# Designing a minibinder against a Microbacteriaceae NUDIX domain-containing protein

Target sequence: MNAGPERLLVRKAVGYVVRDGRLLVFTHDDVPLETAGVQVPAGAIESSESPATAVVREVLGETGGAARIIDALGVERYDVWPSKAEVHERYFFQLEPLDDSHCGQWSAGEGDPSDGGSVQRWTCQWIPLEHAHV

Starting binder: MKEINKEVLKLKKKYGGDYAVIVIYSEGIYTAHVFRKGKISKDNKIVQSNDKEEIIEKIKEVLEEMR

A model of the two together, with the target as the first chain:
């Protein structure tokens, strides 16, 4: 294997929060659905952090909802060269919410736009698992 | 994403409706998670590709394996 430079390993966690046959997703308020699509909680794993800790942190931070891990679903590496000299290693988990405080649809995002700078806002909602490929 | 969703629906019709497929596109990479409804952690497969046609083929292969 000698195509391109040596790769940096980048670890990411991905959380599928499932309840009653529905998946927690979010969409960015300022981006058309056809452009961005639906997202699930995900983010980079910090250097001193386990993948399990990272996914719980990302779910809470991105949705405001506390969740617990039900199972690990797998780990996948993908070489993103030539876009970047990186291999992305994604850790996938199934989670469930800890309580019923986040039902239906709600807003989440960056907490405090102190000076009129743009705030990252998104809308969280539950979609049936059979429609999760929209 | 709409074109991928159309192909997934065709594949689900062909192989029966007991599967769910989650497709995420991020940082130039399609990730598809294929699983049997109600059993996400036991009968699941994850495939990735940066190419739309290739990810569709990988989803098809996974559905054939899981039958």
């Amino acid at each position: 294997m000698n195509a391109g430079p040596e790769r940096l390993l980048v670890r990411k966690a991905v959380g599928y929060v499932v309840r009653d046959g529905r998946l927690l997703v979010f969409t960015h308020d300022d981006v058309p659905l056809e452009t961005a699509g639906v997202q699930v909680p995900a983010g980079a794993i910090e250097s001193s952090e386990s993948p399990a800790t990272a996914v719980v942190r990302e779910v809470l931070g991105e949705t405001g909802g506390a969740a617990r891990i039900i199972d690990a679903l797998g780990v996948e590496r993908y070489d993103v060269w030539p876009s970047k000299a990186e291999v992305h290693e994604r850790y996938f988990f199934q989670l469930e919410p800890l309580d019923d405080s986040h039902c239906g649809q709600w807003s989440a995002g960056e907490g405090d736009p102190s000076d009129g700078g743009s705030v990252q806002r998104w809308t969280c909602q539950w979609i049936p698992l059979e429609h999760a490929h929209v | 994403m709409k074109e991928i969703n159309k192909e997934v629906l065709k594949l689900k019709k062909k192989y029966g409706g007991d599967y769910a497929v989650i497709v995420i596109y991020s940082e130039g990479i399609y990730t598809a998670h294929v699983f049997r409804k109600g059993k996400i952690s036991k009968d699941n497969k994850i495939v990735q590709s940066n190419d739309k046609e290739e990810i569709i083929e990988k989803i098809k292969e996974v559905l054939e394996e899981m039958r």

All structures and binding outcomes described here were predicted by computation rather than measured.

## S26A and E27M

Placed in the starting design, the first incumbent, S26A and E27M left predicted binding about where it was. The binder's loop residue E27 had formed salt bridges with target K12 and R90 and a hydrogen bond with H88, whereas methionine only grazed H88. Binder position 26 remained peripheral. New hydrogen bonds from binder T31 and H33 may have compensated.

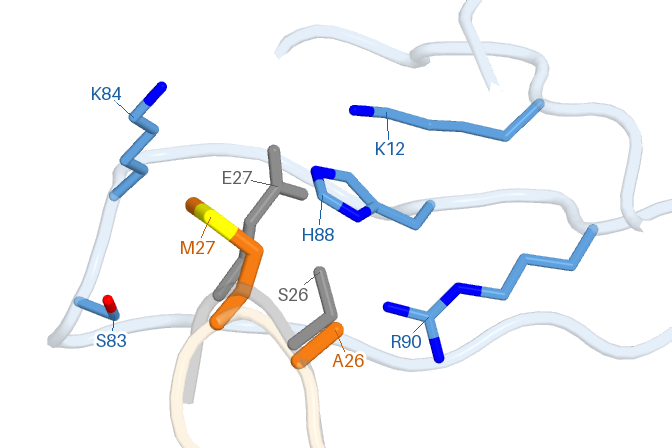
S26A and E27M, with old side chains gray, new ones orange, and target residues including K12, H88 and R90 blue. Dashes in these pictures mark polar contacts in a single prediction; only those that persist from model to model count as bonds in the text.

## V8A and I46F

Predicted binding after V8A and I46F was on par with the incumbent's. Alanine in the binder's first helix no longer reached target H133. In the third strand, phenylalanine kept isoleucine's contact with target E76 but lost F92, so the larger side chain found no additional partner.

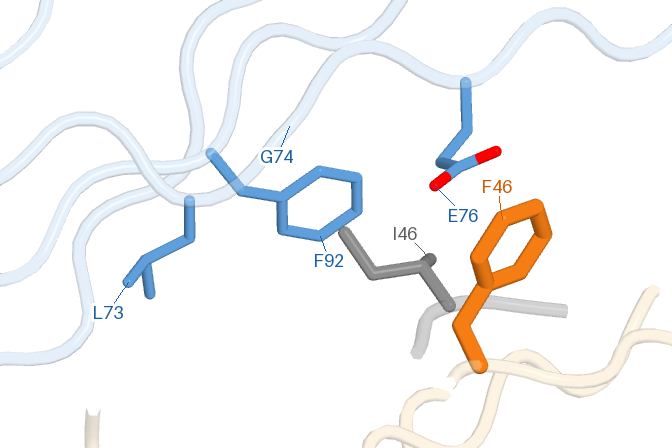
I46F beside target E76 and F92.

## E27W and S49A

When E27W and S49A were introduced, modelled binding was essentially unchanged. Tryptophan gave up the salt bridges and lay against target T35 and A36, perhaps trading charge pairing for surface burial. Binder position 49 only brushed target Y78 with either side chain.

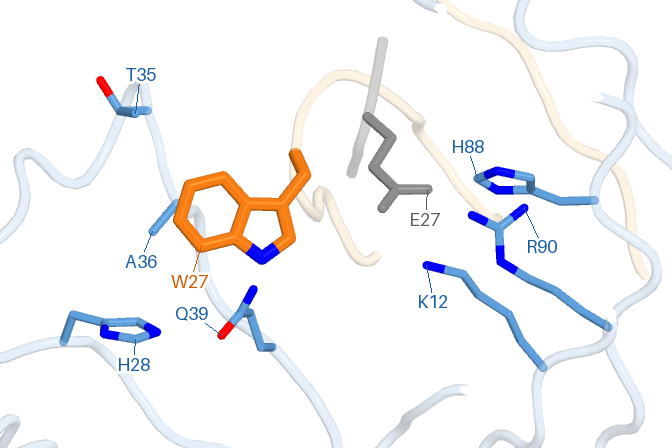
E27W with target K12, T35, A36 and R90.

## S41A and S49N

The computed effect of S41A and S49N on binding was neutral. Without its hydroxyl, binder loop position 41 lost a hydrogen bond to target D71 but still rested against it, suggesting that the bond mattered little. Binder N49 remained at the fringe of target Y78.

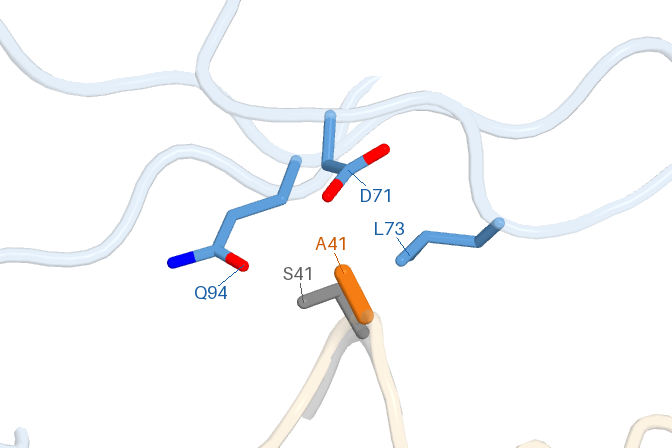
S41A near target D71, L73 and Q94.

## V21P and E27L

V21P and E27L, placed in the incumbent, did not appreciably shift predicted binding. Proline, which has no amide hydrogen, lost the backbone hydrogen bond between the binder's first strand and target H133. Binder L27 exchanged the salt bridges for a bond from its backbone to target S83. Again, new hydrogen bonds from binder T31 and H33 may have offset the losses.

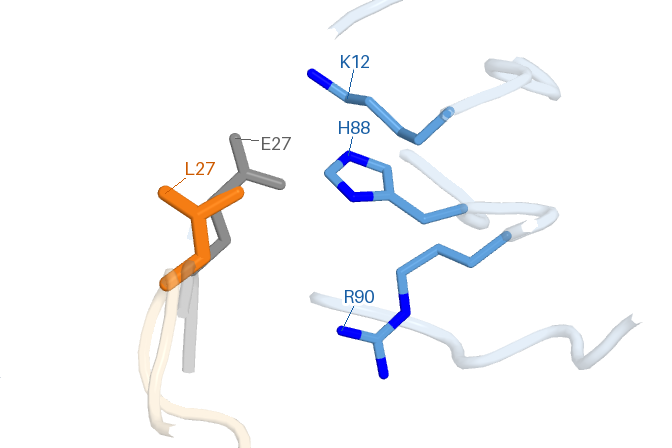
E27L with target K12, H88 and R90.

## K2H and N5Q

Modelled binding after K2H and N5Q roughly matched the incumbent's. In the binder's first helix, H2 lost contact with target E34. Q5 still lay against target H133 and V134 but lacked asparagine's hydrogen bonds to their backbone, which therefore seemed dispensable.

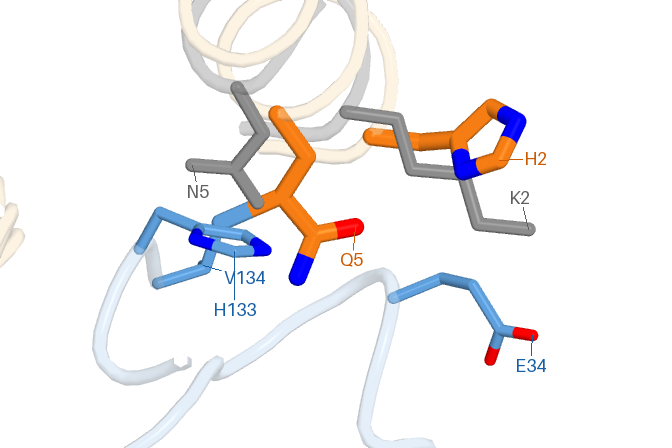
K2H and N5Q with target E34, H133 and V134.

## K2E and L9M

When K2E and L9M entered the incumbent, predicted binding hardly changed. Binder E2 made no lasting contact with the like-charged target E34. Methionine, hydrophobic like the leucine it replaced, preserved the contact with target H133, and binder V23 joined it there.

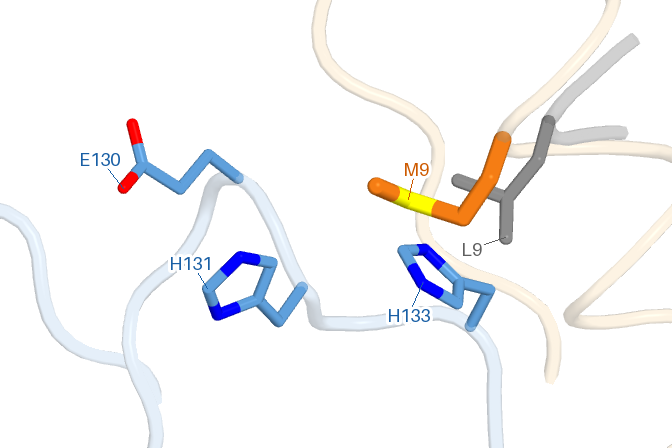
L9M near target E130, H131 and H133.

## N5E and I46H

The predicted effect of N5E and I46H was neutral. Binder E5 touched target H133 but lost the hydrogen bonds to the target backbone. Binder H46 gave up target F92 while gaining a hydrogen bond to E76, so gains and losses in this mutant may have cancelled.

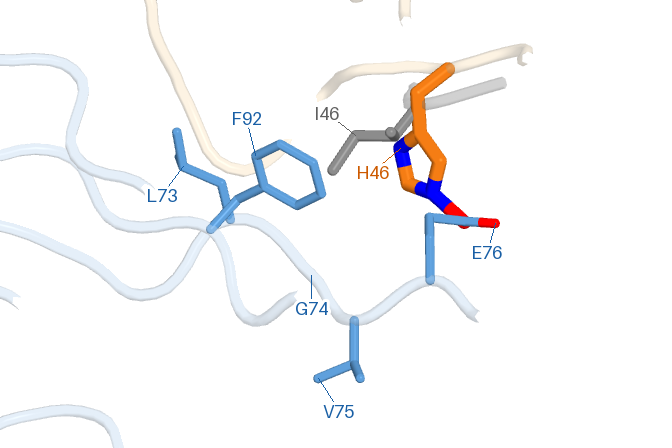
I46H beside target E76 and F92.

## N5K and S41L

N5K and S41L left computed binding about where it was. Binder K5 also retained target H133 without asparagine's hydrogen bonds. L41 left target D71 for L73 and Q94, bonding to Q94 through its backbone. Its binder neighbour I40 lost those same partners, so the packing largely changed hands.

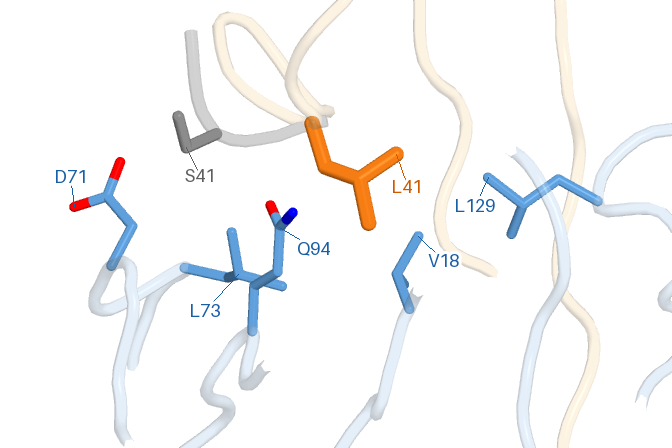
S41L with target D71, L73 and Q94.

## A20G and E27Y

Binding after A20G and E27Y was predicted to be level with the incumbent's. Tyrosine leaned against target K12 and H88 without forming salt bridges, and binder position 20 stayed marginal. Yet another mutant had thus tolerated losing the charge of binder E27.

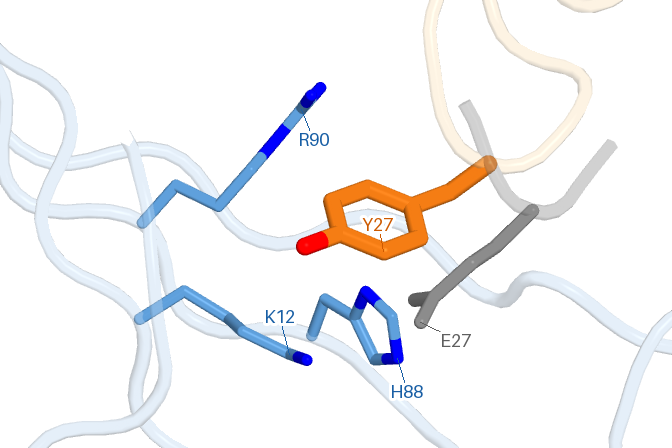
E27Y with target K12, H88 and R90.

## V8S and I24R

When V8S and I24R were introduced, predicted binding was weakened. In the binder's first strand, I24 had nestled against target Y16 and V40. Arginine instead contacted target V14 and brought its positive charge close to R90. Repulsion and lost hydrophobic packing were plausible causes, although binder S8 also lost most of valine's contact with target H133.

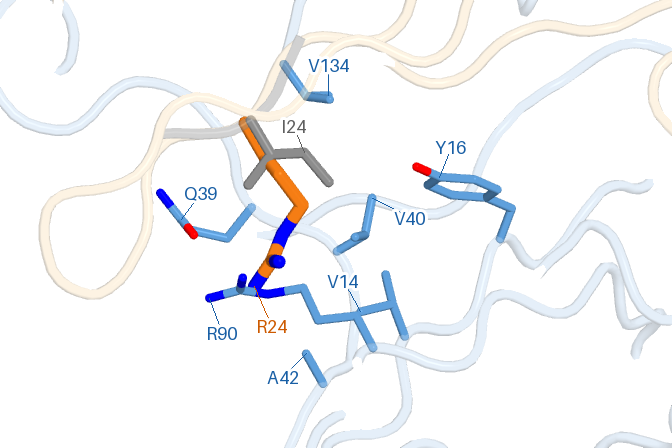
I24R among target V14, Y16, V40 and R90.

## N5E and N50D

The modelled effect of N5E and N50D was neutral. This time binder E5 made no persistent target contact. In a binder loop, D50 kept its backbone hydrogen bond to target Y78 and added one from its side chain. The starting design remained the incumbent.

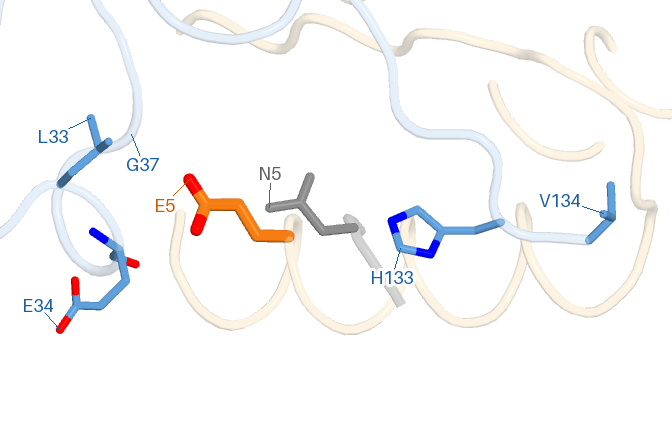
N5E near target E34, H133 and V134.

## L9E and K12L

L9E and K12L, placed in the incumbent, shifted predicted binding favorably, and both were carried forward. Both loosened the first helix's contacts: E9 only skimmed target H133, and L12 lost lysine's hydrogen bond to the backbone of target E130. Elsewhere, binder V23 gained a backbone hydrogen bond with target A132. Releasing the helix may have let the strand pair better, but neither replacement was tested alone.

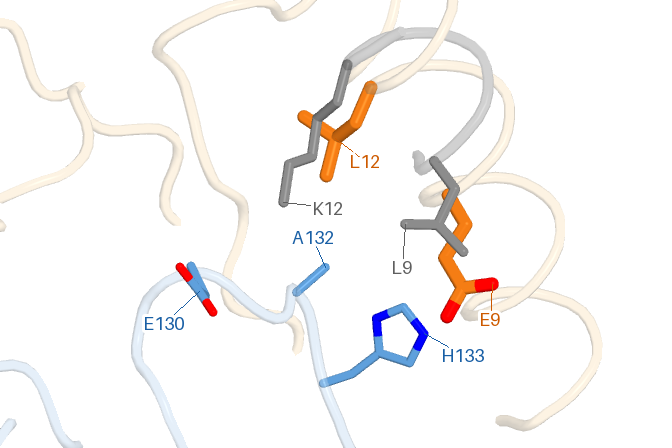
L9E and K12L with target E130, A132 and H133.

## I24E and M66K

Predicted binding after I24E and M66K was far better than the incumbent's, and this mutant took its place. Where isoleucine had rested against target V40, glutamate hydrogen-bonded to that residue's backbone and contacted Q39. A carboxylate is a good acceptor for a backbone amide, a role that neither isoleucine's nor arginine's side chain can fill.

The binder also shifted position. Its M1 and Y25 formed backbone hydrogen bonds with target E34 and A36, while its N5 and V8 left target H133. Position 66, in the binder's second helix, had no stable contact before or after, making I24E the likelier cause, though it was not isolated.

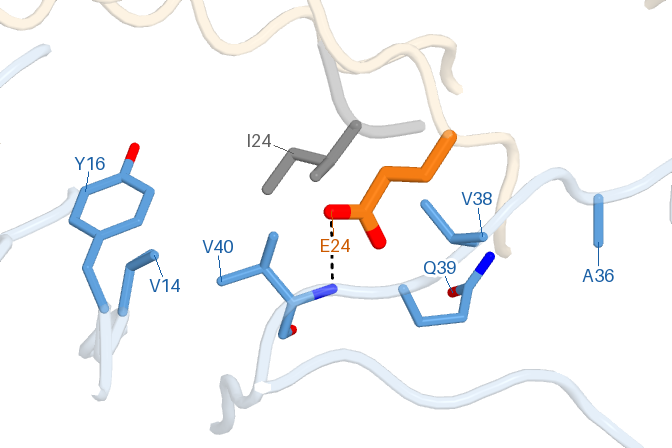
I24E with target Y16, A36, Q39 and V40.

## I46G and E64K

When I46G and E64K were introduced, modelled binding improved, and both were kept. Glycine surrendered isoleucine's packing against target V14 and F92, and binder position 64 stayed off the interface. Binder E27 gained a salt bridge with target K12, but other contacts disappeared, so the contacts did not clearly explain the improvement.

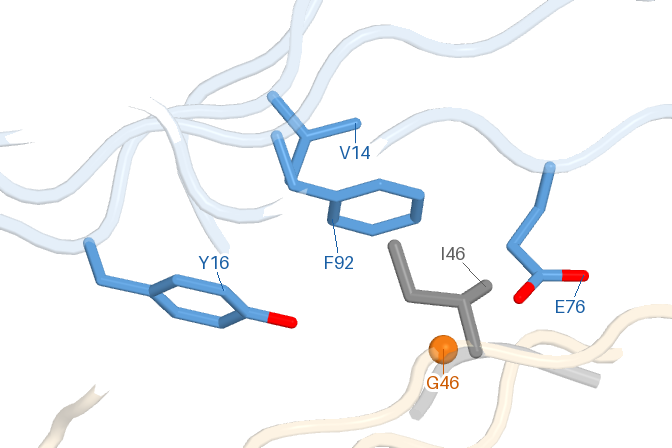
I46G near target V14, E76 and F92.

## E24P and K45R

The predicted effect of E24P and K45R was strongly detrimental, and the incumbent stayed. Proline touched target V40 but could not reproduce glutamate's hydrogen bond, and binder Y25 lost its backbone pairing with target A36. In the third strand, R45 lost lysine's salt bridge to target E76 despite keeping the charge. Either replacement, or both, could have been responsible.

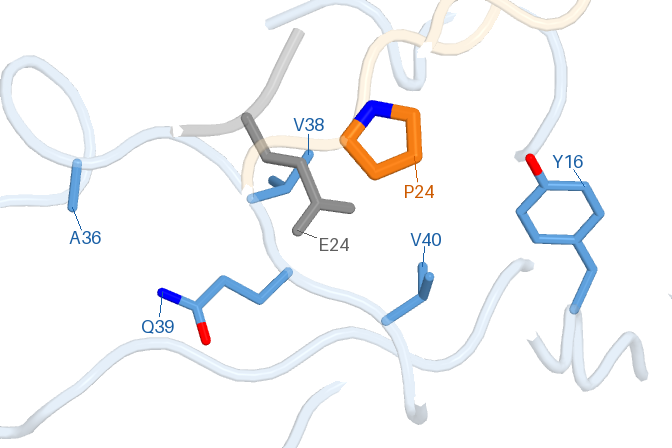
E24P with target A36, Q39 and V40.

## A20Q and K37H

A20Q and K37H shifted computed binding unfavorably and were not kept. Binder Q20 reached target L129 and E130 and hydrogen-bonded to the backbone of P128. However, H37 lost most of lysine's contact with the acidic target E130, and binder G38 lost its backbone bond to target L129. The new contacts may have come at the expense of a better-seated loop.

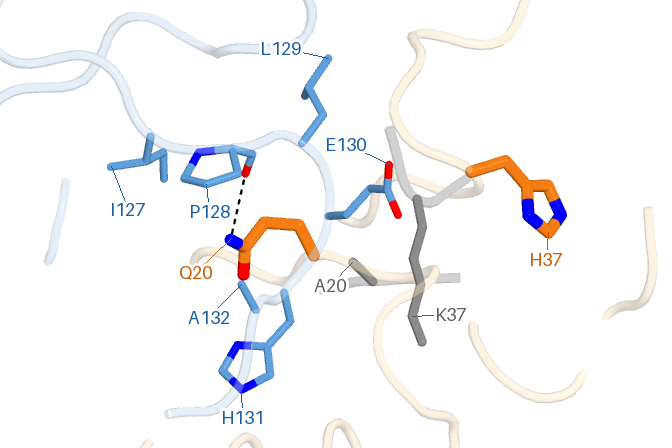
A20Q and K37H beside target P128, L129 and E130.

## The best design

The best design carried L9E, K12L, I24E, I46G, E64K and M66K, and was predicted to bind far better than the start.

Final binder: MKEINKEVEKLLKKYGGDYAVIVEYSEGIYTAHVFRKGKISKDNKGVQSNDKEEIIEKIKEVLKEKR

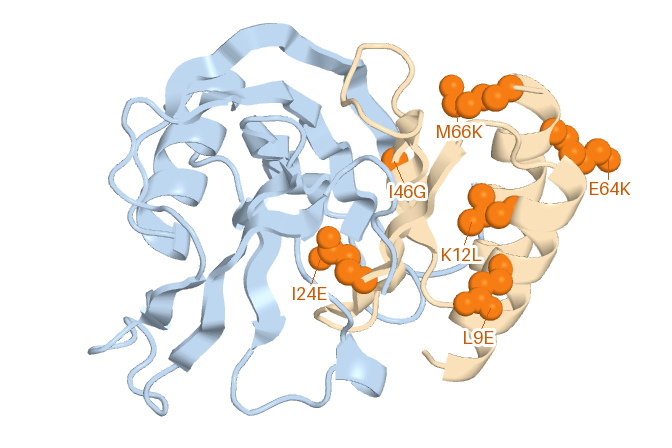
The final complex, with the target pale blue, the binder pale orange, and side chains that differ from the start as orange spheres.

## What the target wanted from a binder

The predictions favored a binder that hydrogen-bonded to the target's backbone. The clearest side-chain preference was glutamate at binder position 24, bonded to target V40, although every replacement was tested as one of a pair. Binder M1, Y25 and G38 added backbone pairing with target E34, A36 and L129, respectively.

Hydrophobic and aromatic side chains supplied the packing: binder I22 against target A132, I29 against V80, F35 and I40 against L129, and H33 against Y16 and V40. These positions were never varied. Binder K42, K45 and E27 met opposite charges at target D71, E76 and K12, though E27 had been replaceable in the starting design. The polar binder residues Q48 and N50 engaged target Y78.

The predictions required neither a bulky side chain at binder position 46 nor the first helix's hold on target H133. They disfavored the mutants that put arginine or proline at binder position 24, the latter alongside K45R, and the one combining A20Q with K37H. The changes to avoid appeared to be bringing a positive charge close to target R90 and breaking the backbone pairing at target A36 or L129.